Client: The target is the sublancin immunity protein SunI-like PH domain-containing protein from Bacillaceae: MFEVRVKHTGRTIKIRWQFFKVDIPAEDILDIYQDETYGGGPADAVRIGFPSATTDRIVMKTTKETYILFTTSPATILATLRK

My starting antibody Fv is: VH: QVQLQQSGPGLVKPSGTLSLTCAVSGASLSSLVYLSWVRQSPGRGLEWIGGIYQGGSAYYSPSLKSRVTMSVDQPKNQFSLHLTSVTAADTAVYYCARQFFRDVYWGQGTLVTVSS VL: DIQLTQSPSSLSVSVGDRVTITCRASQAINKYLAWYQQKPGKAPKLLLYAVDLLQSGVPSRFSGSGSGTDFTLTISSLQPEDFATYYCQHIRGIRFFGGGTKVEIK

Where does it sit?

Consultant: All structures and outcomes here are model predictions, not experimental results. Numbering is sequential along each chain. The site spans the target's H8, R11 and I13, its stretch from A26 to I32, K61 and T63, and the terminal L81 to K83. Heavy-chain loops reach both ends of the target sequence, while the light chain lies over E27, L30 and their neighbours.

Client: Does heavy S57N increase binding, decrease it or leave it unchanged?

Consultant: Predicted binding is about unchanged. Neither serine nor asparagine makes lasting contact from this CDR-H2 position, so the start remains the working design.

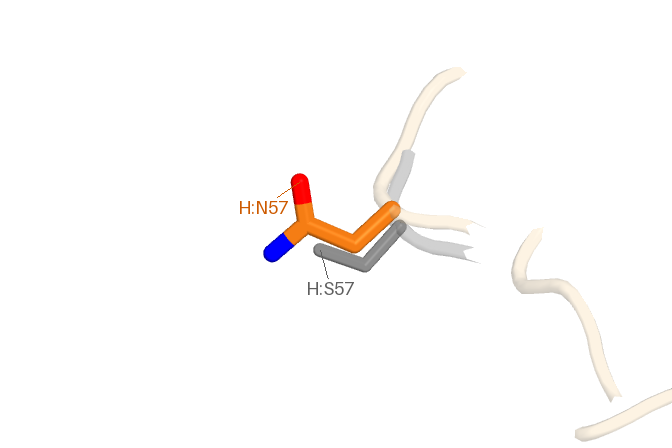
Heavy S57N has no target residue near enough to draw; close-ups show old side chains in gray, new ones in orange and target residues in blue. In every panel, a dashed line is a polar contact in that particular model; the description keeps to bonds found in a majority of the models.

Client: Does heavy S28R improve complementarity?

Consultant: No, predicted binding stays about level. The CDR-H1 serine hydrogen-bonds to the backbone of target R82, whereas arginine only grazes that residue. The bond appears dispensable, but serine stays.

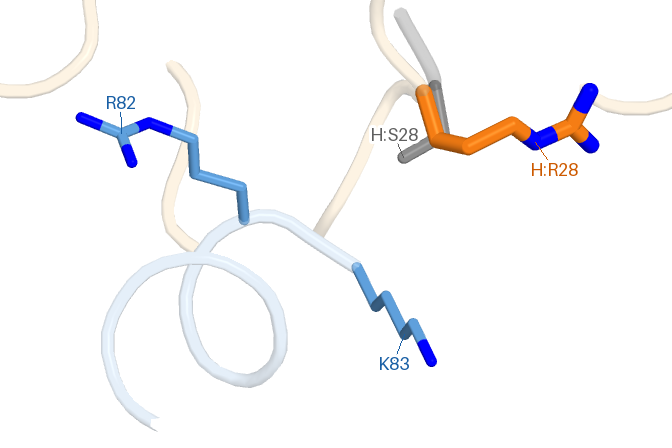
Heavy S28R beside target R82 and K83.

Client: True or false: heavy R102E costs some binding.

Consultant: True, binding is predicted to fall. This CDR-H3 arginine lies against target D31 and Y33 and forms a salt bridge with D31. With glutamate, the complex cannot be placed reliably, plausibly because acid now faces acid.

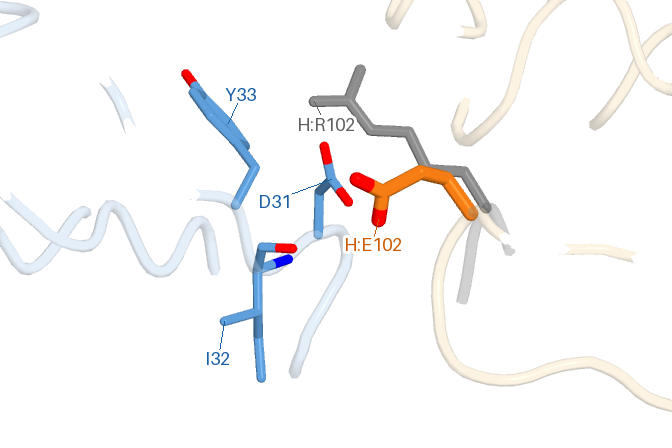
Heavy R102E, overlaid on the earlier pose, with target D31, I32 and Y33.

Client: Is binding gained or reduced with heavy S30E, heavy R102I and light Y49F?

Consultant: Reduced, in the prediction, with no dependable pose. Heavy S30 in CDR-H1 normally bonds to the backbone of target R82 and K83, and the framework residue light Y49 brushes target L30 and D31. Isoleucine cannot keep heavy R102's salt bridge, but the blame could lie with any of these changes.

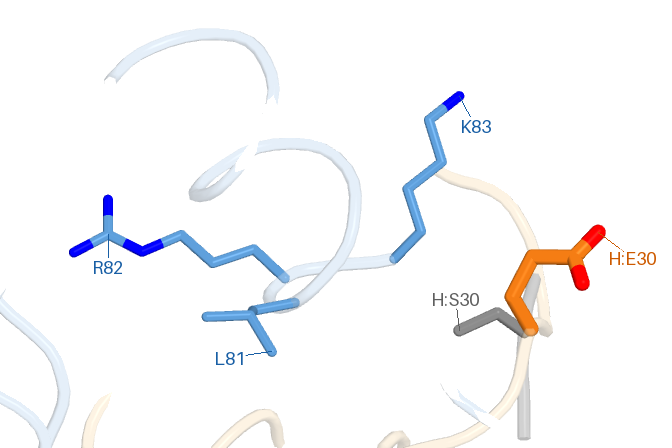
Heavy S30E near target L81, R82 and K83.

Client: Is heavy S30G with light Y32K and G93L beneficial, detrimental or neutral?

Consultant: Beneficial, as modelled, and this candidate becomes the working design. In CDR-L1, light Y32 bonds to target E27's backbone and rests on target L30 and T63. Lysine gives up that packing but bonds to the backbones of both E27 and I29, and its charge may suit this acidic stretch. Light N30 now meets target T63, light L93 in CDR-L3 skims target R11, and heavy G30 loses serine's backbone bonds. No single change can take the credit.

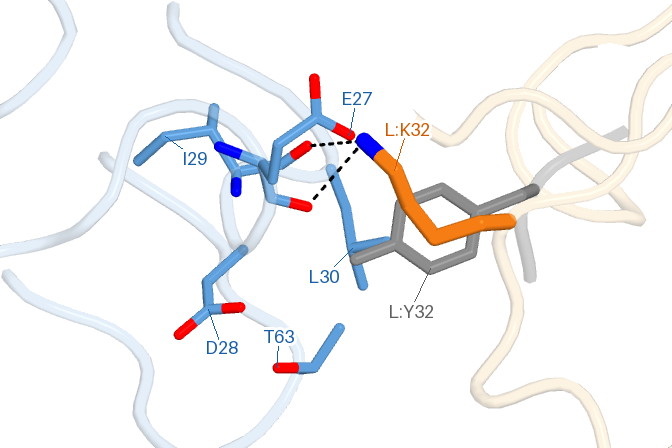
Light Y32K with target E27, D28, I29, L30 and T63.

Client: How would you classify the effect of heavy L32K, heavy Y53D and light K32R?

Consultant: Predicted binding is greatly decreased, and the pose becomes uncertain. Heavy L32 in CDR-H1 nestles among target H8, R11, I13 and L81, where a lysine's charge is probably unwelcome. The candidate also replaces heavy Y53, which leans on target R11, and the backbone-bonding light K32, so it isolates no cause.

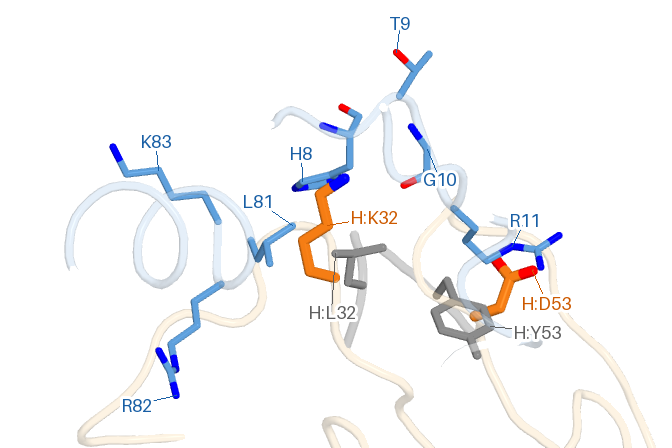
Heavy L32K and Y53D, overlaid on the earlier pose, with target H8 to R11 and L81 to K83.

Client: Do heavy Y53D, heavy R102Q and light I91T make a better fit?

Consultant: No, computed binding is much the same. In CDR-H2, heavy D53 keeps tyrosine's contact with target R11 and adds a salt bridge. Heavy Q102 trades its salt bridge for hydrogen bonds to target D31 and the I32 backbone, and light Y49 also bonds to D31. Light 91 in CDR-L3 makes no firm contact either way. Neutral hydrogen bonding seems able to serve D31 in this combination, though none of these changes is kept.

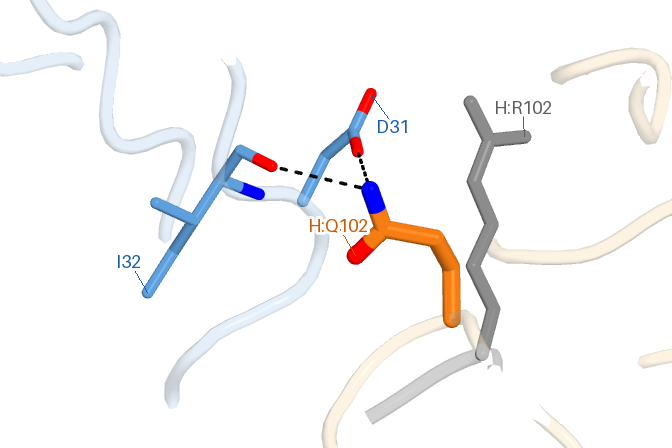
Heavy R102Q with target D31 and I32.

Client: Would heavy F100Y cost the binder some of its hold?

Consultant: Yes, the predicted loss is large, with no trustworthy pose. This CDR-H3 phenylalanine presses against target L81 and R82. Tyrosine adds only a hydroxyl at the ring's tip, which may lack room or a bonding partner.

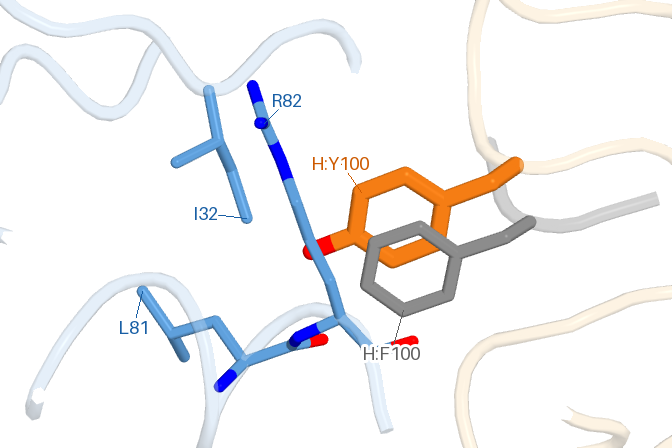
Heavy F100Y near target I32, L81 and R82.

Client: Do heavy S31N, L32I and Y53F gain binding or reduce it?

Consultant: They sharply reduce predicted binding, leaving the pose unresolved. Heavy S31 in CDR-H1 hydrogen-bonds to target H8 and the G10 backbone. A longer asparagine could upset that, but the candidate also reshapes the packing residue at heavy 32 and removes heavy Y53's hydroxyl near target R11.

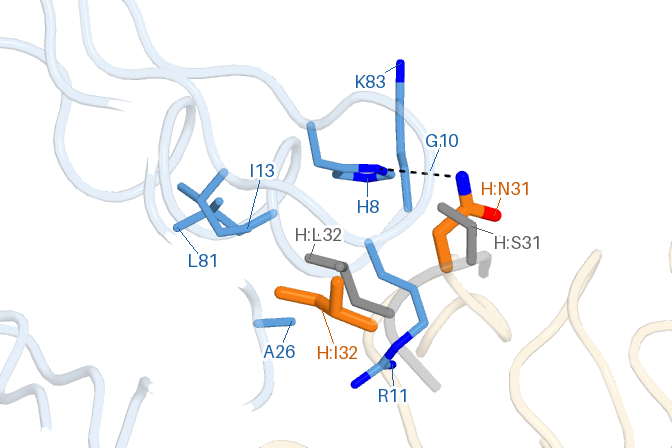
Heavy L32I and S31N with target H8, G10, R11, I13, A26, L81 and K83.

Client: Which label fits heavy L32K alone: beneficial, detrimental or neutral?

Consultant: Strongly detrimental in the model, which finds no reliable placement. This change is therefore damaging by itself. It probably puts a positive charge against the hydrophobic I13 and L81 of the target, close to its positive R11.

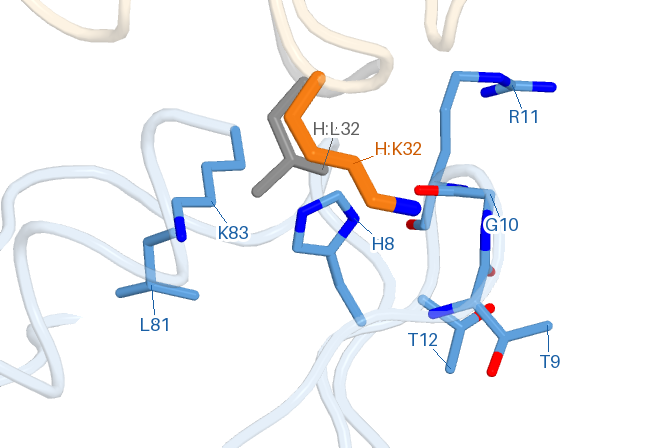
Heavy L32K, overlaid on the earlier pose, with target H8 to T12, L81 and K83.

Client: Does binding rise, fall or hold with heavy L32I, light A50S and light L93G?

Consultant: It is predicted to hold, and the working design stands. Isoleucine keeps target H8 and I13 but loses R11 and L81, while heavy S31 and V33 pick up packing on target G10 and R82, respectively. In CDR-L2, light S50 retains alanine's contact with target L30 and adds a bond to its backbone. Light G93 just reaches target E27. Isoleucine is thus tolerable at heavy 32, at least in this company.

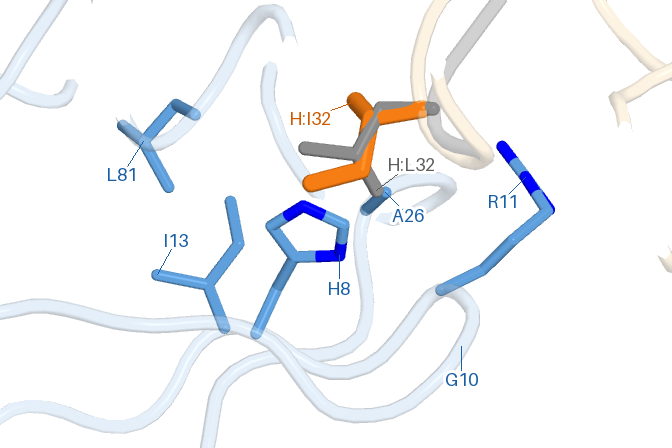
Heavy L32I with target H8, G10, R11, I13, A26 and L81.

Client: Does light L93H improve complementarity?

Consultant: No, expected binding hardly moves. Histidine, like leucine, only skims target R11, probably too lightly for the difference to matter. Leucine stays.

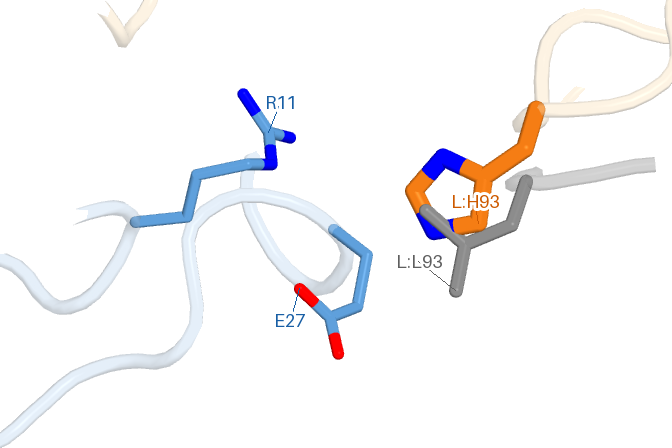
Light L93H near target R11 and E27.

Client: True or false: heavy L32W gives up binding.

Consultant: True, much of the predicted binding is lost, along with any clear pose. Tryptophan is hydrophobic, but probably too bulky for the space leucine fills among target H8, R11, I13 and L81.

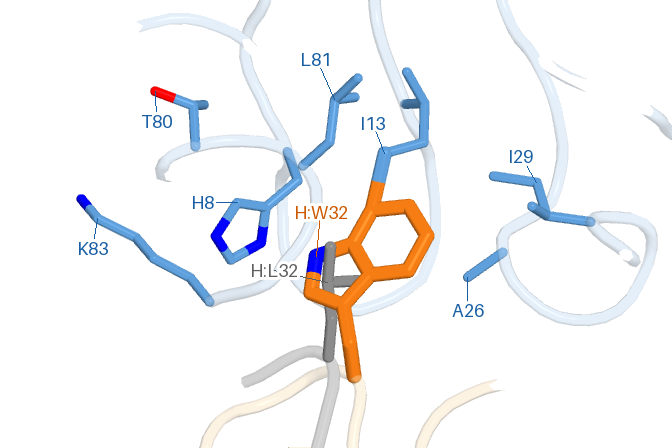
Heavy L32W with target H8, I13, A26, I29, T80, L81 and K83.

Client: Is binding gained or reduced with heavy F100W?

Consultant: Gained, by prediction, so tryptophan joins the working design. It preserves phenylalanine's packing against target L81 and R82 and adds a hydrogen bond to the L81 backbone. Its ring NH apparently sits where a donor is useful, unlike tyrosine's hydroxyl.

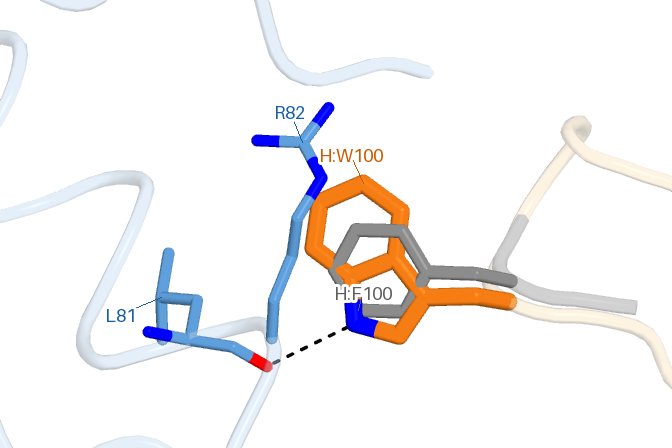
Heavy F100W against target L81 and R82.

Client: Is light I91T alone beneficial, detrimental or neutral?

Consultant: Neutral, as computed, and it is not kept. Isoleucine's faint contact with target E27 disappears. Elsewhere, heavy S31 gains a backbone-to-backbone bond with target K83, without evident benefit.

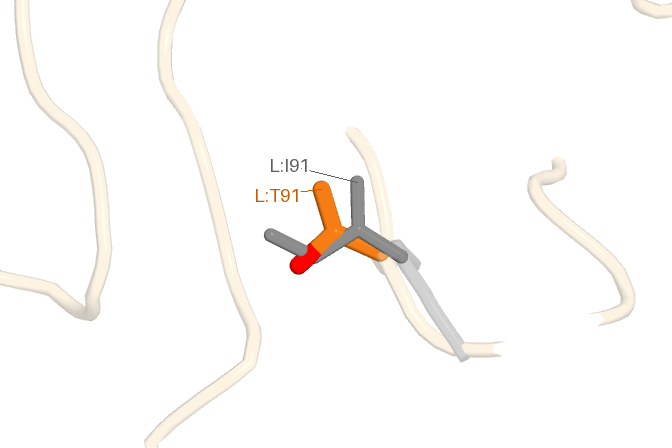
Light I91T, with no target residue near enough to draw.

Client: How would you classify heavy W100Q?

Consultant: Predicted binding is greatly decreased, and no convincing pose remains. Glutamine can donate a hydrogen bond but has no broad ring to lay against target L81 and R82. That suggests a donor needs the aromatic packing to go with it.

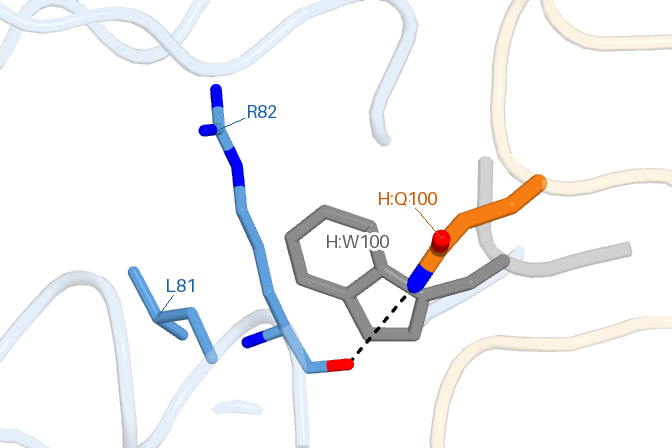
Heavy W100Q beside target L81 and R82.

Client: Does heavy Q54R improve the fit?

Consultant: Yes, predicted binding improves, and it enters the working design. The CDR-H2 glutamine has no lasting contact, and arginine merely brushes target K83, which hardly explains the gain. The effect may be indirect: heavy F101 gains packing on target A26, while heavy S31 exchanges its bond to target G10 for a backbone bond with K83.

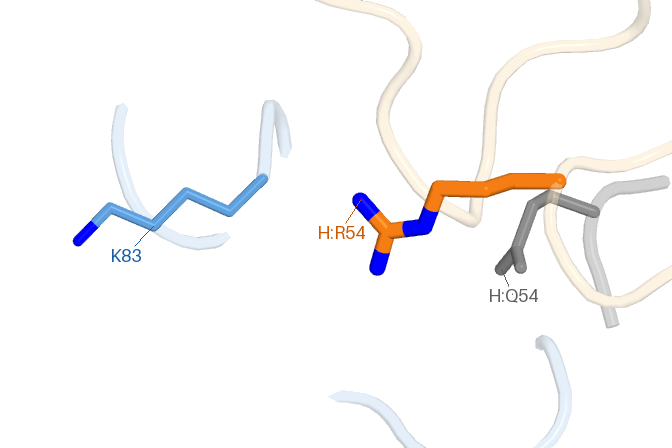
Heavy Q54R near target K83.

Client: True or false: light L53P costs binding.

Consultant: True, and the predicted loss is large. The CDR-L2 leucine rests against target D31, which proline scarcely reaches. Heavy F101 loses target A26 and light L93 loses target E27, though heavy L32 gains target I13. Proline's rigid backbone may distort the loop and shift the wider interface.

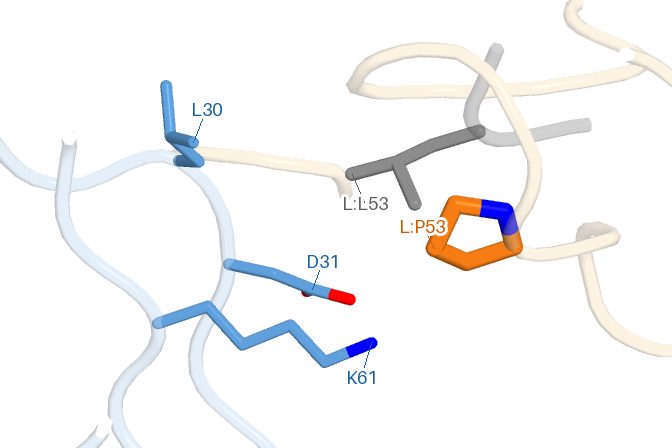
Light L53P with target L30, D31 and K61.

Client: Which design comes out best overall?

Consultant: The one with heavy S30G, Q54R and F100W plus light Y32K and G93L. Its predicted binding is far better than the start's, and its interface is modelled with confidence.

Its sequences are: VH: QVQLQQSGPGLVKPSGTLSLTCAVSGASLGSLVYLSWVRQSPGRGLEWIGGIYRGGSAYYSPSLKSRVTMSVDQPKNQFSLHLTSVTAADTAVYYCARQWFRDVYWGQGTLVTVSS VL: DIQLTQSPSSLSVSVGDRVTITCRASQAINKKLAWYQQKPGKAPKLLLYAVDLLQSGVPSRFSGSGSGTDFTLTISSLQPEDFATYYCQHIRLIRFFGGGTKVEIK

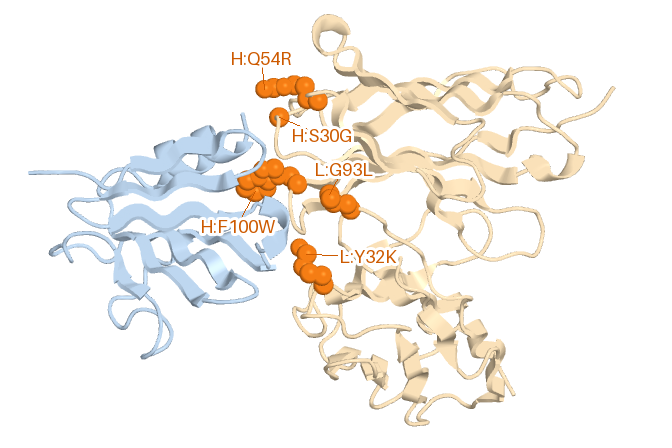
The final complex, with the target in pale blue, the binder in pale orange and side chains that differ from the start as orange spheres.

Client: What does this target want from a binder?

Consultant: The predictions favor tryptophan at heavy 100, covering target L81 and R82 and bonding to the L81 backbone. They favor a medium-sized aliphatic residue such as leucine at heavy 32, against target H8, R11 and L81. Nearby, heavy S31 bonds to target H8, and heavy F101, never varied, covers target A26, I29 and I32. Arginine is preferred at heavy 54, for unclear reasons.

Along the acidic stretch, they favor positive or hydrogen-bonding side chains: heavy R102 at target D31, light K32 at the E27 and I29 backbones, and light R92, also never varied, at D28. Light L53 supplies packing against D31.

The changes to avoid, on these predictions, are lysine or tryptophan at heavy 32, tyrosine or glutamine at heavy 100, glutamate at heavy 102 and proline at light 53.